Target, the ribosomal silencing factor RsfS from Bacteroidota: MDKNKSSELSTRLSEVVVYGMQEKKANEIVRLDLRNINSSVSDYFVICHADSHIQAHAIAKSVEDEVYKAFGQDPQFKEGQGTGEWLILDFVDVVVHIFKKEQRTLYAIEDLWGDAQIQDFQSA

Starting design, a 65-residue minibinder: RYERERRELRREARQRIEDAARWREERAAAGEDPEEVERTFRGAVFAAMRDTREALERLKEEEQQ

In silico complex, binder last:
Amino acid sequence: MDKNKSSELSTRLSEVVVYGMQEKKANEIVRLDLRNINSSVSDYFVICHADSHIQAHAIAKSVEDEVYKAFGQDPQFKEGQGTGEWLILDFVDVVVHIFKKEQRTLYAIEDLWGDAQIQDFQSA
Amino acid sequence: RYERERRELRREARQRIEDAARWREERAAAGEDPEEVERTFRGAVFAAMRDTREALERLKEEEQQ
Repeated sequence: MDKNKSSELSTRLSEVVVYGMQEKKANEIVRLDLRNINSSVSDYFVICHADSHIQAHAIAKSVEDEVYKAFGQDPQFKEGQGTGEWLILDFVDVVVHIFKKEQRTLYAIEDLWGDAQIQDFQSA
Repeated sequence: RYERERRELRREARQRIEDAARWREERAAAGEDPEEVERTFRGAVFAAMRDTREALERLKEEEQQ
């Protein structure tokens, strides 16, 4: 429908995700702007890493809680909950990636969409 | 040597994702249901990432020997 309003909502959603990550002191929070990339599944990826599996799950919980408070929205898809090495929360317009530190370097998912604009956020 | 293999796996993942995007364009042009096409496309992209994760984990195990 209105492309600008849809884009503004996905940007706001991504900001709430970042806030949820900051609440649990996620490391190296990065947002990839994918809106102009034809092969993307979403408007944004928001990526961070944790120092432990426990912190990774805590970050994921915080993100889910904050997105629900702001939008009434749960992720439509979740993956990686059993391993805690790469957690994915799919909010459709925004896909959240929470890695353990070693796995983030190994997977280098940011490189899969190398044309994306990247914005760094401070940890809380 | 393992670093080259990791880069190749990531390149293959990018190719799978771009192939899936081409498939999506073709199905849309053929008039298929947009919601179904998008669902299938998203499934293909997530599958590519998952398969790449598994391949990189296997390579990491080999590196540690």

The site combined a strand surface of the target (including Glu79, Trp86, Ile88, Asp90 and Val95), the loop from Asn38 to Ser42, and a largely helical stretch from Leu106 to Trp113. The binder's first helix lay against the loop and the helical stretch, while its second also crossed the strands. Every structure here was modelled, and each effect on binding came from a computed interface score rather than an experiment. Each design was made from, and compared with, the best so far, called the incumbent.

## Design 1: positions 25 and 50

Glutamate 25 went to arginine and arginine 50 to proline. Glu25 had hydrogen-bonded to the target's Asn38, and Arg50 had formed a salt bridge with its Glu79. Predicted binding was reduced, and the model could not place the binder reliably. Proline disrupts helices, making it a plausible culprit, but the edits were not separated.

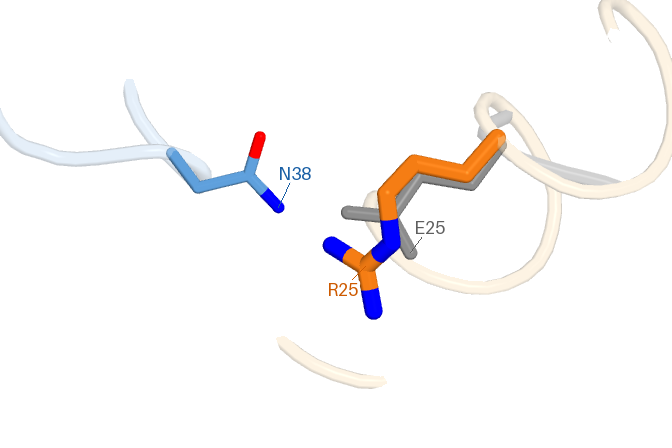
Glutamate 25 to arginine near the target's Asn38, overlaid on the earlier pose, with the old side chain gray, the new one orange and target residues blue. Here and below, any dashes link polar atoms that lie close in one sampled model; some don't hold up in repeat predictions, and the text doesn't count them.

## Design 2: position 53

The edit was arginine 53 to alanine. Arg53 had paired with the target's Glu79 and rested against Trp86 and Tyr107. The design was far superior by the score and became the incumbent. Ala53 kept both aromatic contacts, while binder Glu57 gained a hydrogen bond to target Gln103 and binder Lys60 a salt bridge with target Glu102. A charged group in this aromatic patch had probably cost more than its salt bridge repaid.

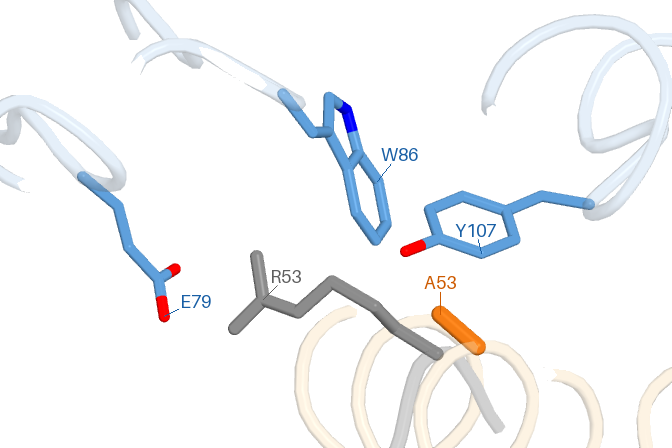
Arginine 53 to alanine, with the target's Glu79, Trp86 and Tyr107.

## Design 3: position 10

Arginine 10, which lay against the target's Ala108, was changed to tyrosine. This was computed to be unfavorable. Tyr10 touched target Ala108 and Asp111 and hydrogen-bonded to the Tyr107 backbone, but the recently gained bonds of binder Glu57 and Lys60 disappeared. The rigid ring may have altered how the helices sat.

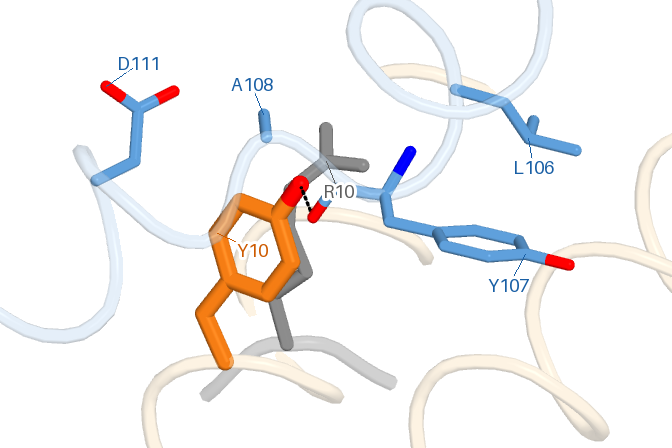
Arginine 10 to tyrosine, with the target's Leu106, Tyr107, Ala108 and Asp111.

## Design 4: positions 46 and 53

Phenylalanine 46 became asparagine and alanine 53 became glycine. The former had contacted the target's Val95, the latter Trp86 and Tyr107. The pair was predicted to destabilize the complex severely. Asn46 only grazed target Phe77 and Asp90, and Gly53 hardly reached the two aromatics. Both edits removed nonpolar surface, and glycine also weakens helices, so either could have been responsible.

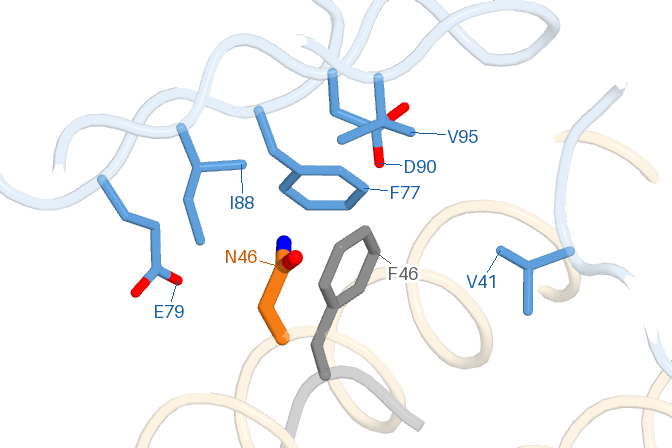
Phenylalanine 46 to asparagine, with target residues including Phe77, Asp90 and Val95.

## Design 5: position 42

Arginine 42 was changed to tyrosine. It had formed a salt bridge with the target's Asp90, lain against Val41 and hydrogen-bonded to that residue's backbone. Predicted binding was essentially unchanged, and the incumbent stayed. The binder adopted a different pose, with Tyr42 against target Phe77, Ile88 and Asp90. Its hydroxyl could donate a hydrogen bond to Asp90, which, with the new packing, perhaps compensated for the salt bridge.

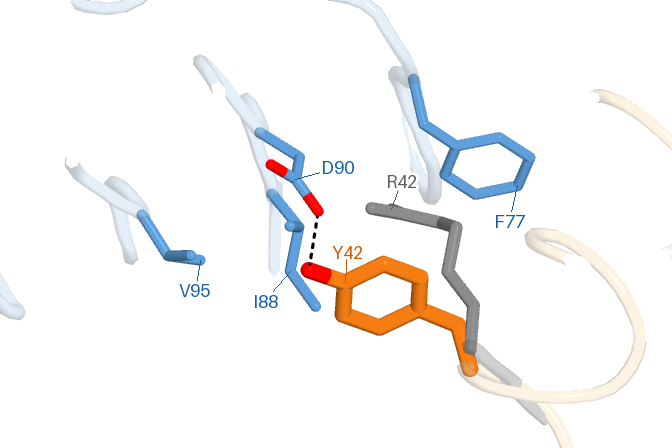
Arginine 42 to tyrosine near the target's Phe77, Ile88, Asp90 and Val95, with the old binder overlaid on the new pose.

## Design 6: position 53

Alanine 53, seated against the target's Trp86 and Tyr107, went to methionine. The score hardly moved, so alanine was kept. Met53 also reached target Phe99 and Gln103, but binder Val45 and Met49 lost contact with target Trp113. Since a long nonpolar chain fitted here, arginine's drawback had probably been its charged tip more than its length.

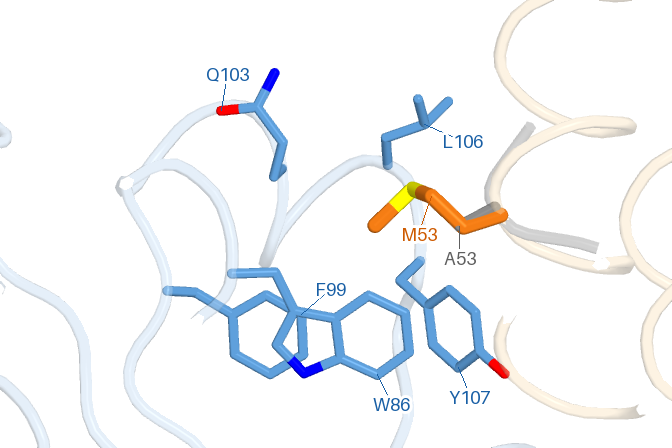
Alanine 53 to methionine, with target residues including Trp86, Phe99, Gln103 and Tyr107.

## Design 7: position 46

The edit was phenylalanine 46 to valine, at the contact with the target's Val95. This design was predicted to bind much more weakly. Val46 merely brushed target Glu79, and binder Val45 came away from target Trp113. Valine was hydrophobic but apparently too short to reach the nonpolar strand surface.

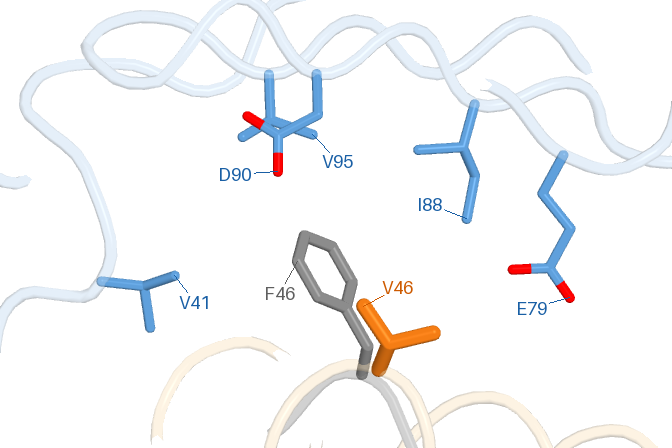
Phenylalanine 46 to valine, with target residues including Glu79, Ile88 and Val95.

## Design 8: position 49

Methionine 49, nestled among the target's Phe45, Ile109 and Trp113, became aspartate. The result was far inferior by the score. Asp49 instead contacted target Trp86 and Tyr107, hydrogen-bonding to the latter. That bond probably could not pay for vacating a hydrophobic pocket and shielding a carboxylate from water.

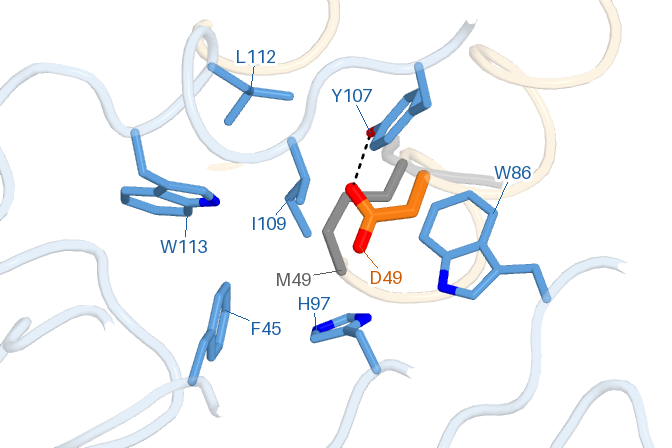
Methionine 49 to aspartate, with target residues including Phe45, Trp86, Tyr107, Ile109 and Trp113.

## Design 9: positions 42 and 57

Arginine 42 went to isoleucine and glutamate 57 to glutamine. Arg42 had engaged the target's Val41 and Asp90. Glu57, though close to the like-charged target Glu85, had hydrogen-bonded to Gln103 and Tyr107 and touched Leu106. Predicted binding was sharply reduced. The pose shifted, and Gln57 kept only a glancing contact with target Leu106. Ile42 met the same target residues as Tyr42 had, but could not hydrogen-bond to Asp90. Lost polar bonds at either position might explain the drop.

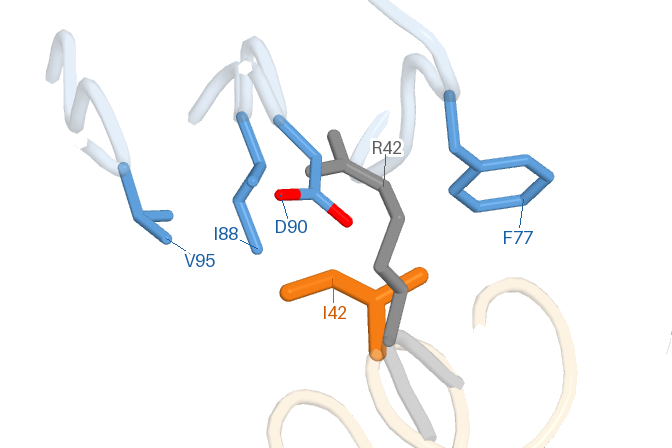
Arginine 42 to isoleucine near the target's Phe77, Ile88, Asp90 and Val95, with the old binder overlaid on the new pose.

## Design 10: position 50

Arginine 50, the salt-bridge partner of the target's Glu79, was changed to lysine. The edit was computed to be about neutral and was not kept. Lys50 made the same salt bridge, suggesting that either long, positive side chain could serve.

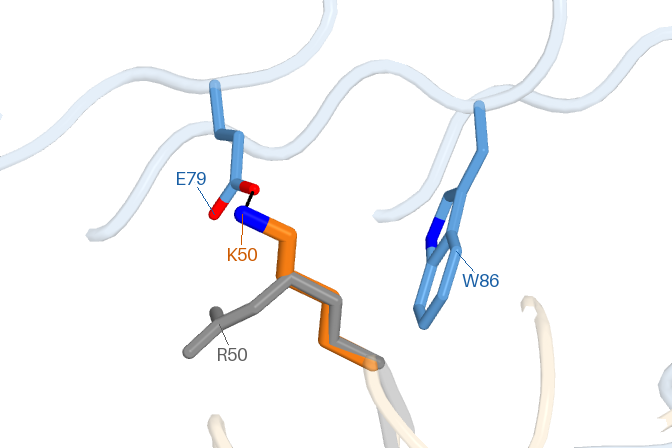
Arginine 50 to lysine, with the target's Glu79 and Trp86.

## Design 11: position 46

Phenylalanine 46, the contact for the target's Val95, became isoleucine. The edit was predicted to destabilize the complex. Ile46 found no lasting partner, and binder Val45 again lost target Trp113. The penalty was milder than with valine, but neither branched side chain seemed to have the ring's reach.

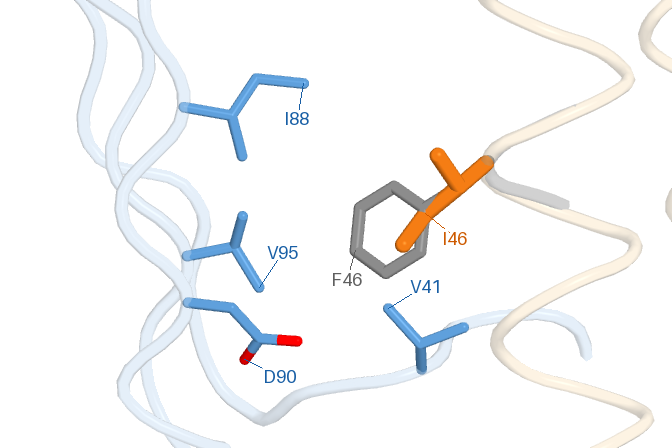
Phenylalanine 46 to isoleucine, with the target's Val41, Ile88, Asp90 and Val95.

## Design 12: positions 46 and 53

The edits were phenylalanine 46 to tyrosine and alanine 53 to isoleucine, where the old residues had touched the target's Val95 and its Trp86 and Tyr107, respectively. Together they were inferior by the score. Tyr46 added target Phe77, Ile88 and a hydrogen bond to Asp90, and Ile53 added target Leu106. However, binder Arg10, Arg14 and Phe41 lost packing elsewhere. The extra bulk may have unsettled the overall fit, though neither edit could be blamed alone.

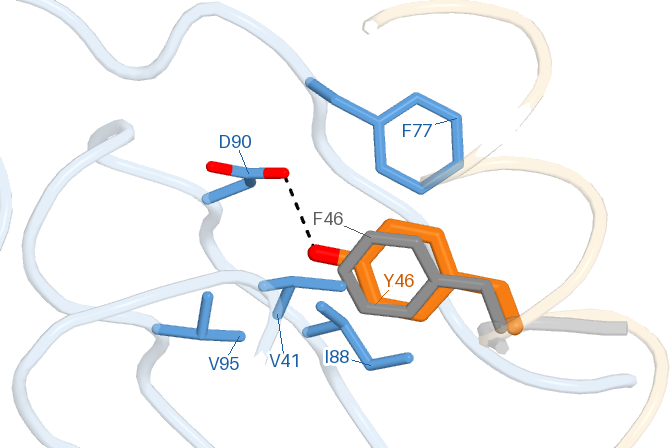
Phenylalanine 46 to tyrosine, with target residues including Phe77, Ile88, Asp90 and Val95.

## Design 13: position 25

Glutamate 25, hydrogen-bonded to the target's Asn38, went to glutamine. Predicted binding stayed about level, and the incumbent remained. Gln25 held no consistent contact, so the bond to Asn38 had probably contributed little, as is common where water competes for polar groups.

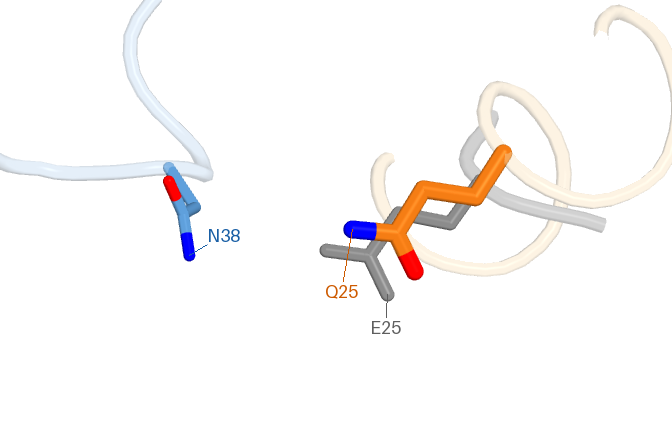
Glutamate 25 to glutamine, with the target's Asn38.

## Design 14: position 56

Leucine 56, which rested on the target's Leu106 and Tyr107, became tryptophan. The change was computed to be highly unfavorable. Trp56 touched the same two residues, but binder Glu57 and Lys60 lost target Leu106, and binder Arg10 lost target Ala108. The large ring probably acted as a wedge, holding its neighbors off the surface.

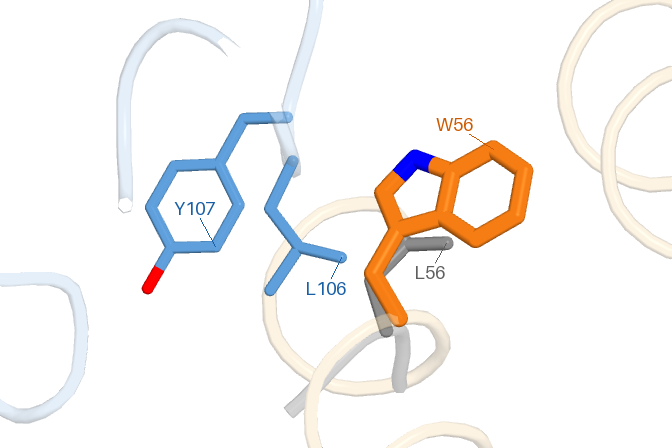
Leucine 56 to tryptophan, with the target's Leu106 and Tyr107.

## Design 15: positions 8 and 17

Glutamate 8 was changed to arginine and isoleucine 17 to phenylalanine. Glu8 had no regular partner on the target, whereas Ile17 had touched Trp113. The design was predicted to bind more tightly and became the incumbent. Phe17 covered both Leu112 and Trp113 of the target, and binder Arg10 and Ala13 also reached Leu112. Fuller burial of this nonpolar patch was the likelier cause, since Arg8 made no lasting contact, although an effect of its charge could not be excluded.

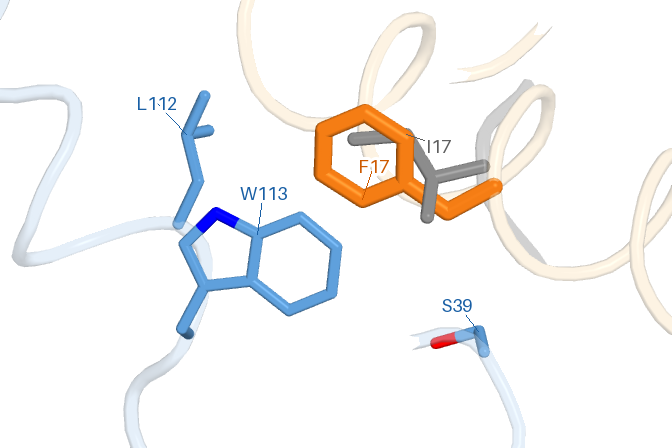
Isoleucine 17 to phenylalanine, with the target's Ser39, Leu112 and Trp113.

## Design 16: positions 10 and 38

Arginine 10 went to leucine and glutamate 38 to glutamine. Arg10 had been hydrogen-bonding to the target's backbone at Tyr107 and Ala108 and touching Ala108 and Leu112, while Glu38 had no stable contact. Predicted binding was improved, and both edits were carried forward. Leu10 lay against target Ala108, Asp111 and Leu112, and binder Arg6 and Arg14 gained salt bridges with Asp111. Gln38 only skimmed target Val41. Leucine may have fitted this patch more snugly than arginine or tyrosine, but removing the charge at 38 could also have helped.

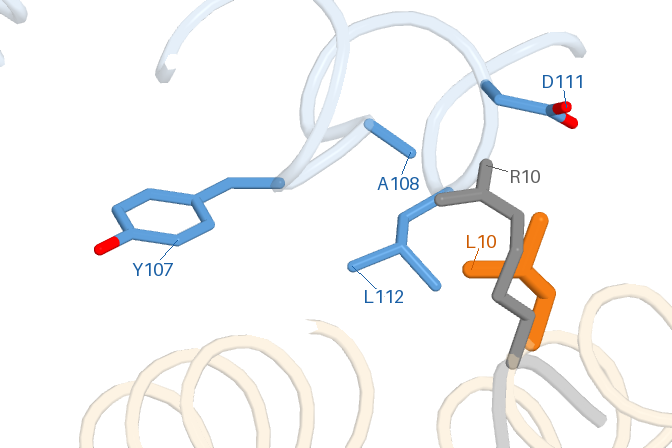
Arginine 10 to leucine, with the target's Tyr107, Ala108, Asp111 and Leu112.

## Design 17: positions 25 and 38

Glutamate 25 became serine and glutamine 38 became phenylalanine. The first had hydrogen-bonded to the target's Asn38, and the second had lightly touched its Val41. This design was predicted to bind far more weakly. Ser25 had no dependable partner, Phe38 still only skimmed target Val41, and binder Arg24 lost its hydrogen bonds to target Asn38. A loosened hold on the loop may have mattered, but the contacts did not show which edit was responsible.

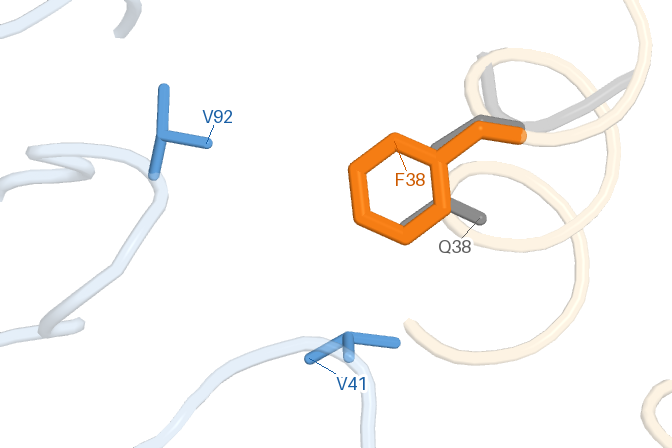
Glutamine 38 to phenylalanine, with the target's Val41 and Val92.

## Design 18: position 42

The edit was arginine 42 to glutamate. In the incumbent, Arg42 had paired with the target's Asp90 and hydrogen-bonded to the backbones of Val41 and Val92. Predicted binding was greatly reduced, and no trustworthy pose emerged. Glutamate probably repelled Asp90, and it could not donate hydrogen bonds to backbone carbonyls.

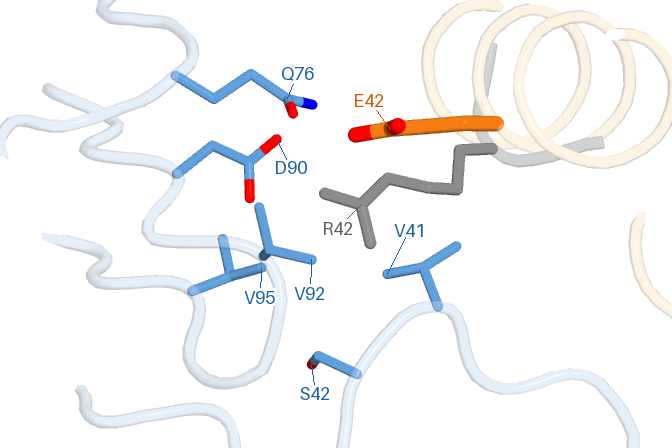
Arginine 42 to glutamate, overlaid on the earlier pose, with target residues including Val41, Asp90 and Val92.

## Design 19: positions 21 and 42

Alanine 21 went to glycine and arginine 42 to glutamine. Ala21 had touched the target's Ser39, and Arg42 had linked its Val41, Asp90 and Val92. The pair was predicted to destabilize the complex strongly. Gly21 lost its contact, and Gln42 made only faint ones. Glutamine, shorter and neutral, seemed unable to replace arginine's bonds, though glycine may also have loosened the first helix.

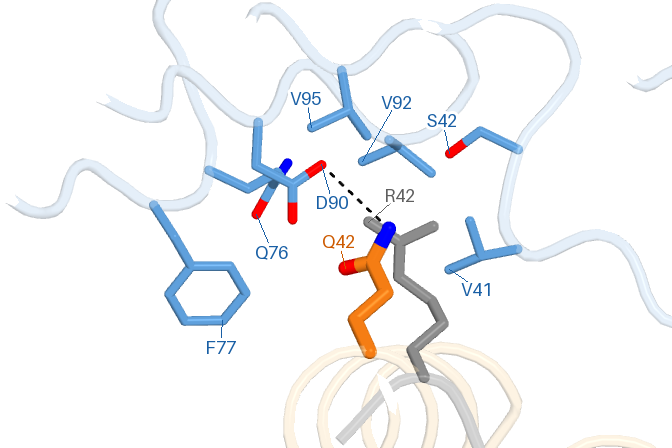
Arginine 42 to glutamine, with target residues including Val41, Phe77, Asp90 and Val92.

## What the predictions favored

The best overall was design 16: RYERERRRLLREARQRFEDAARWREERAAAGEDPEEVQRTFRGAVFAAMRDTAEALERLKEEEQQ

It carried glutamate 8 to arginine, arginine 10 to leucine, isoleucine 17 to phenylalanine, glutamate 38 to glutamine and arginine 53 to alanine. It was far superior to the start by the score, and its interface was predicted with confidence.

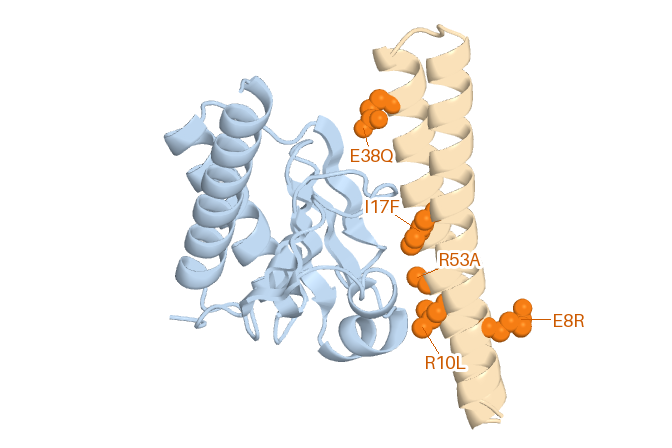
The whole final complex, with the target pale blue, the binder pale orange and the side chains that differ from the start as orange spheres.

The predictions favored a nonpolar center matched to the target's shape. On the binder, this meant Phe46 reaching target Val41 and Val95, Met49 among target Phe45, Ile109 and Trp113, alanine or methionine at 53 against target Trp86 and Tyr107, and Leu56 on target Leu106 and Tyr107. Leu10 and Phe17 extended that surface over target Ala108, Leu112 and Trp113, though each arrived with a second edit.

Around the center, the favored designs answered the target's acids with positive side chains: Arg42 for Asp90, arginine or lysine at 50 for Glu79, and Arg6 and Arg14 for Asp111. Tyrosine, which also bonded to Asp90, was the only tolerated substitute tried at 42. The hydrogen bond from binder Glu25 appeared dispensable.

The predictions argued against arginine at 53, acids at 42 or 49, valine or isoleucine at 46, tyrosine at 10 and tryptophan at 56. Proline and glycine within the helices also appeared only in weaker-scoring designs, always alongside another edit. Extra contacts at one position were no guarantee of a better score when neighboring residues lost theirs.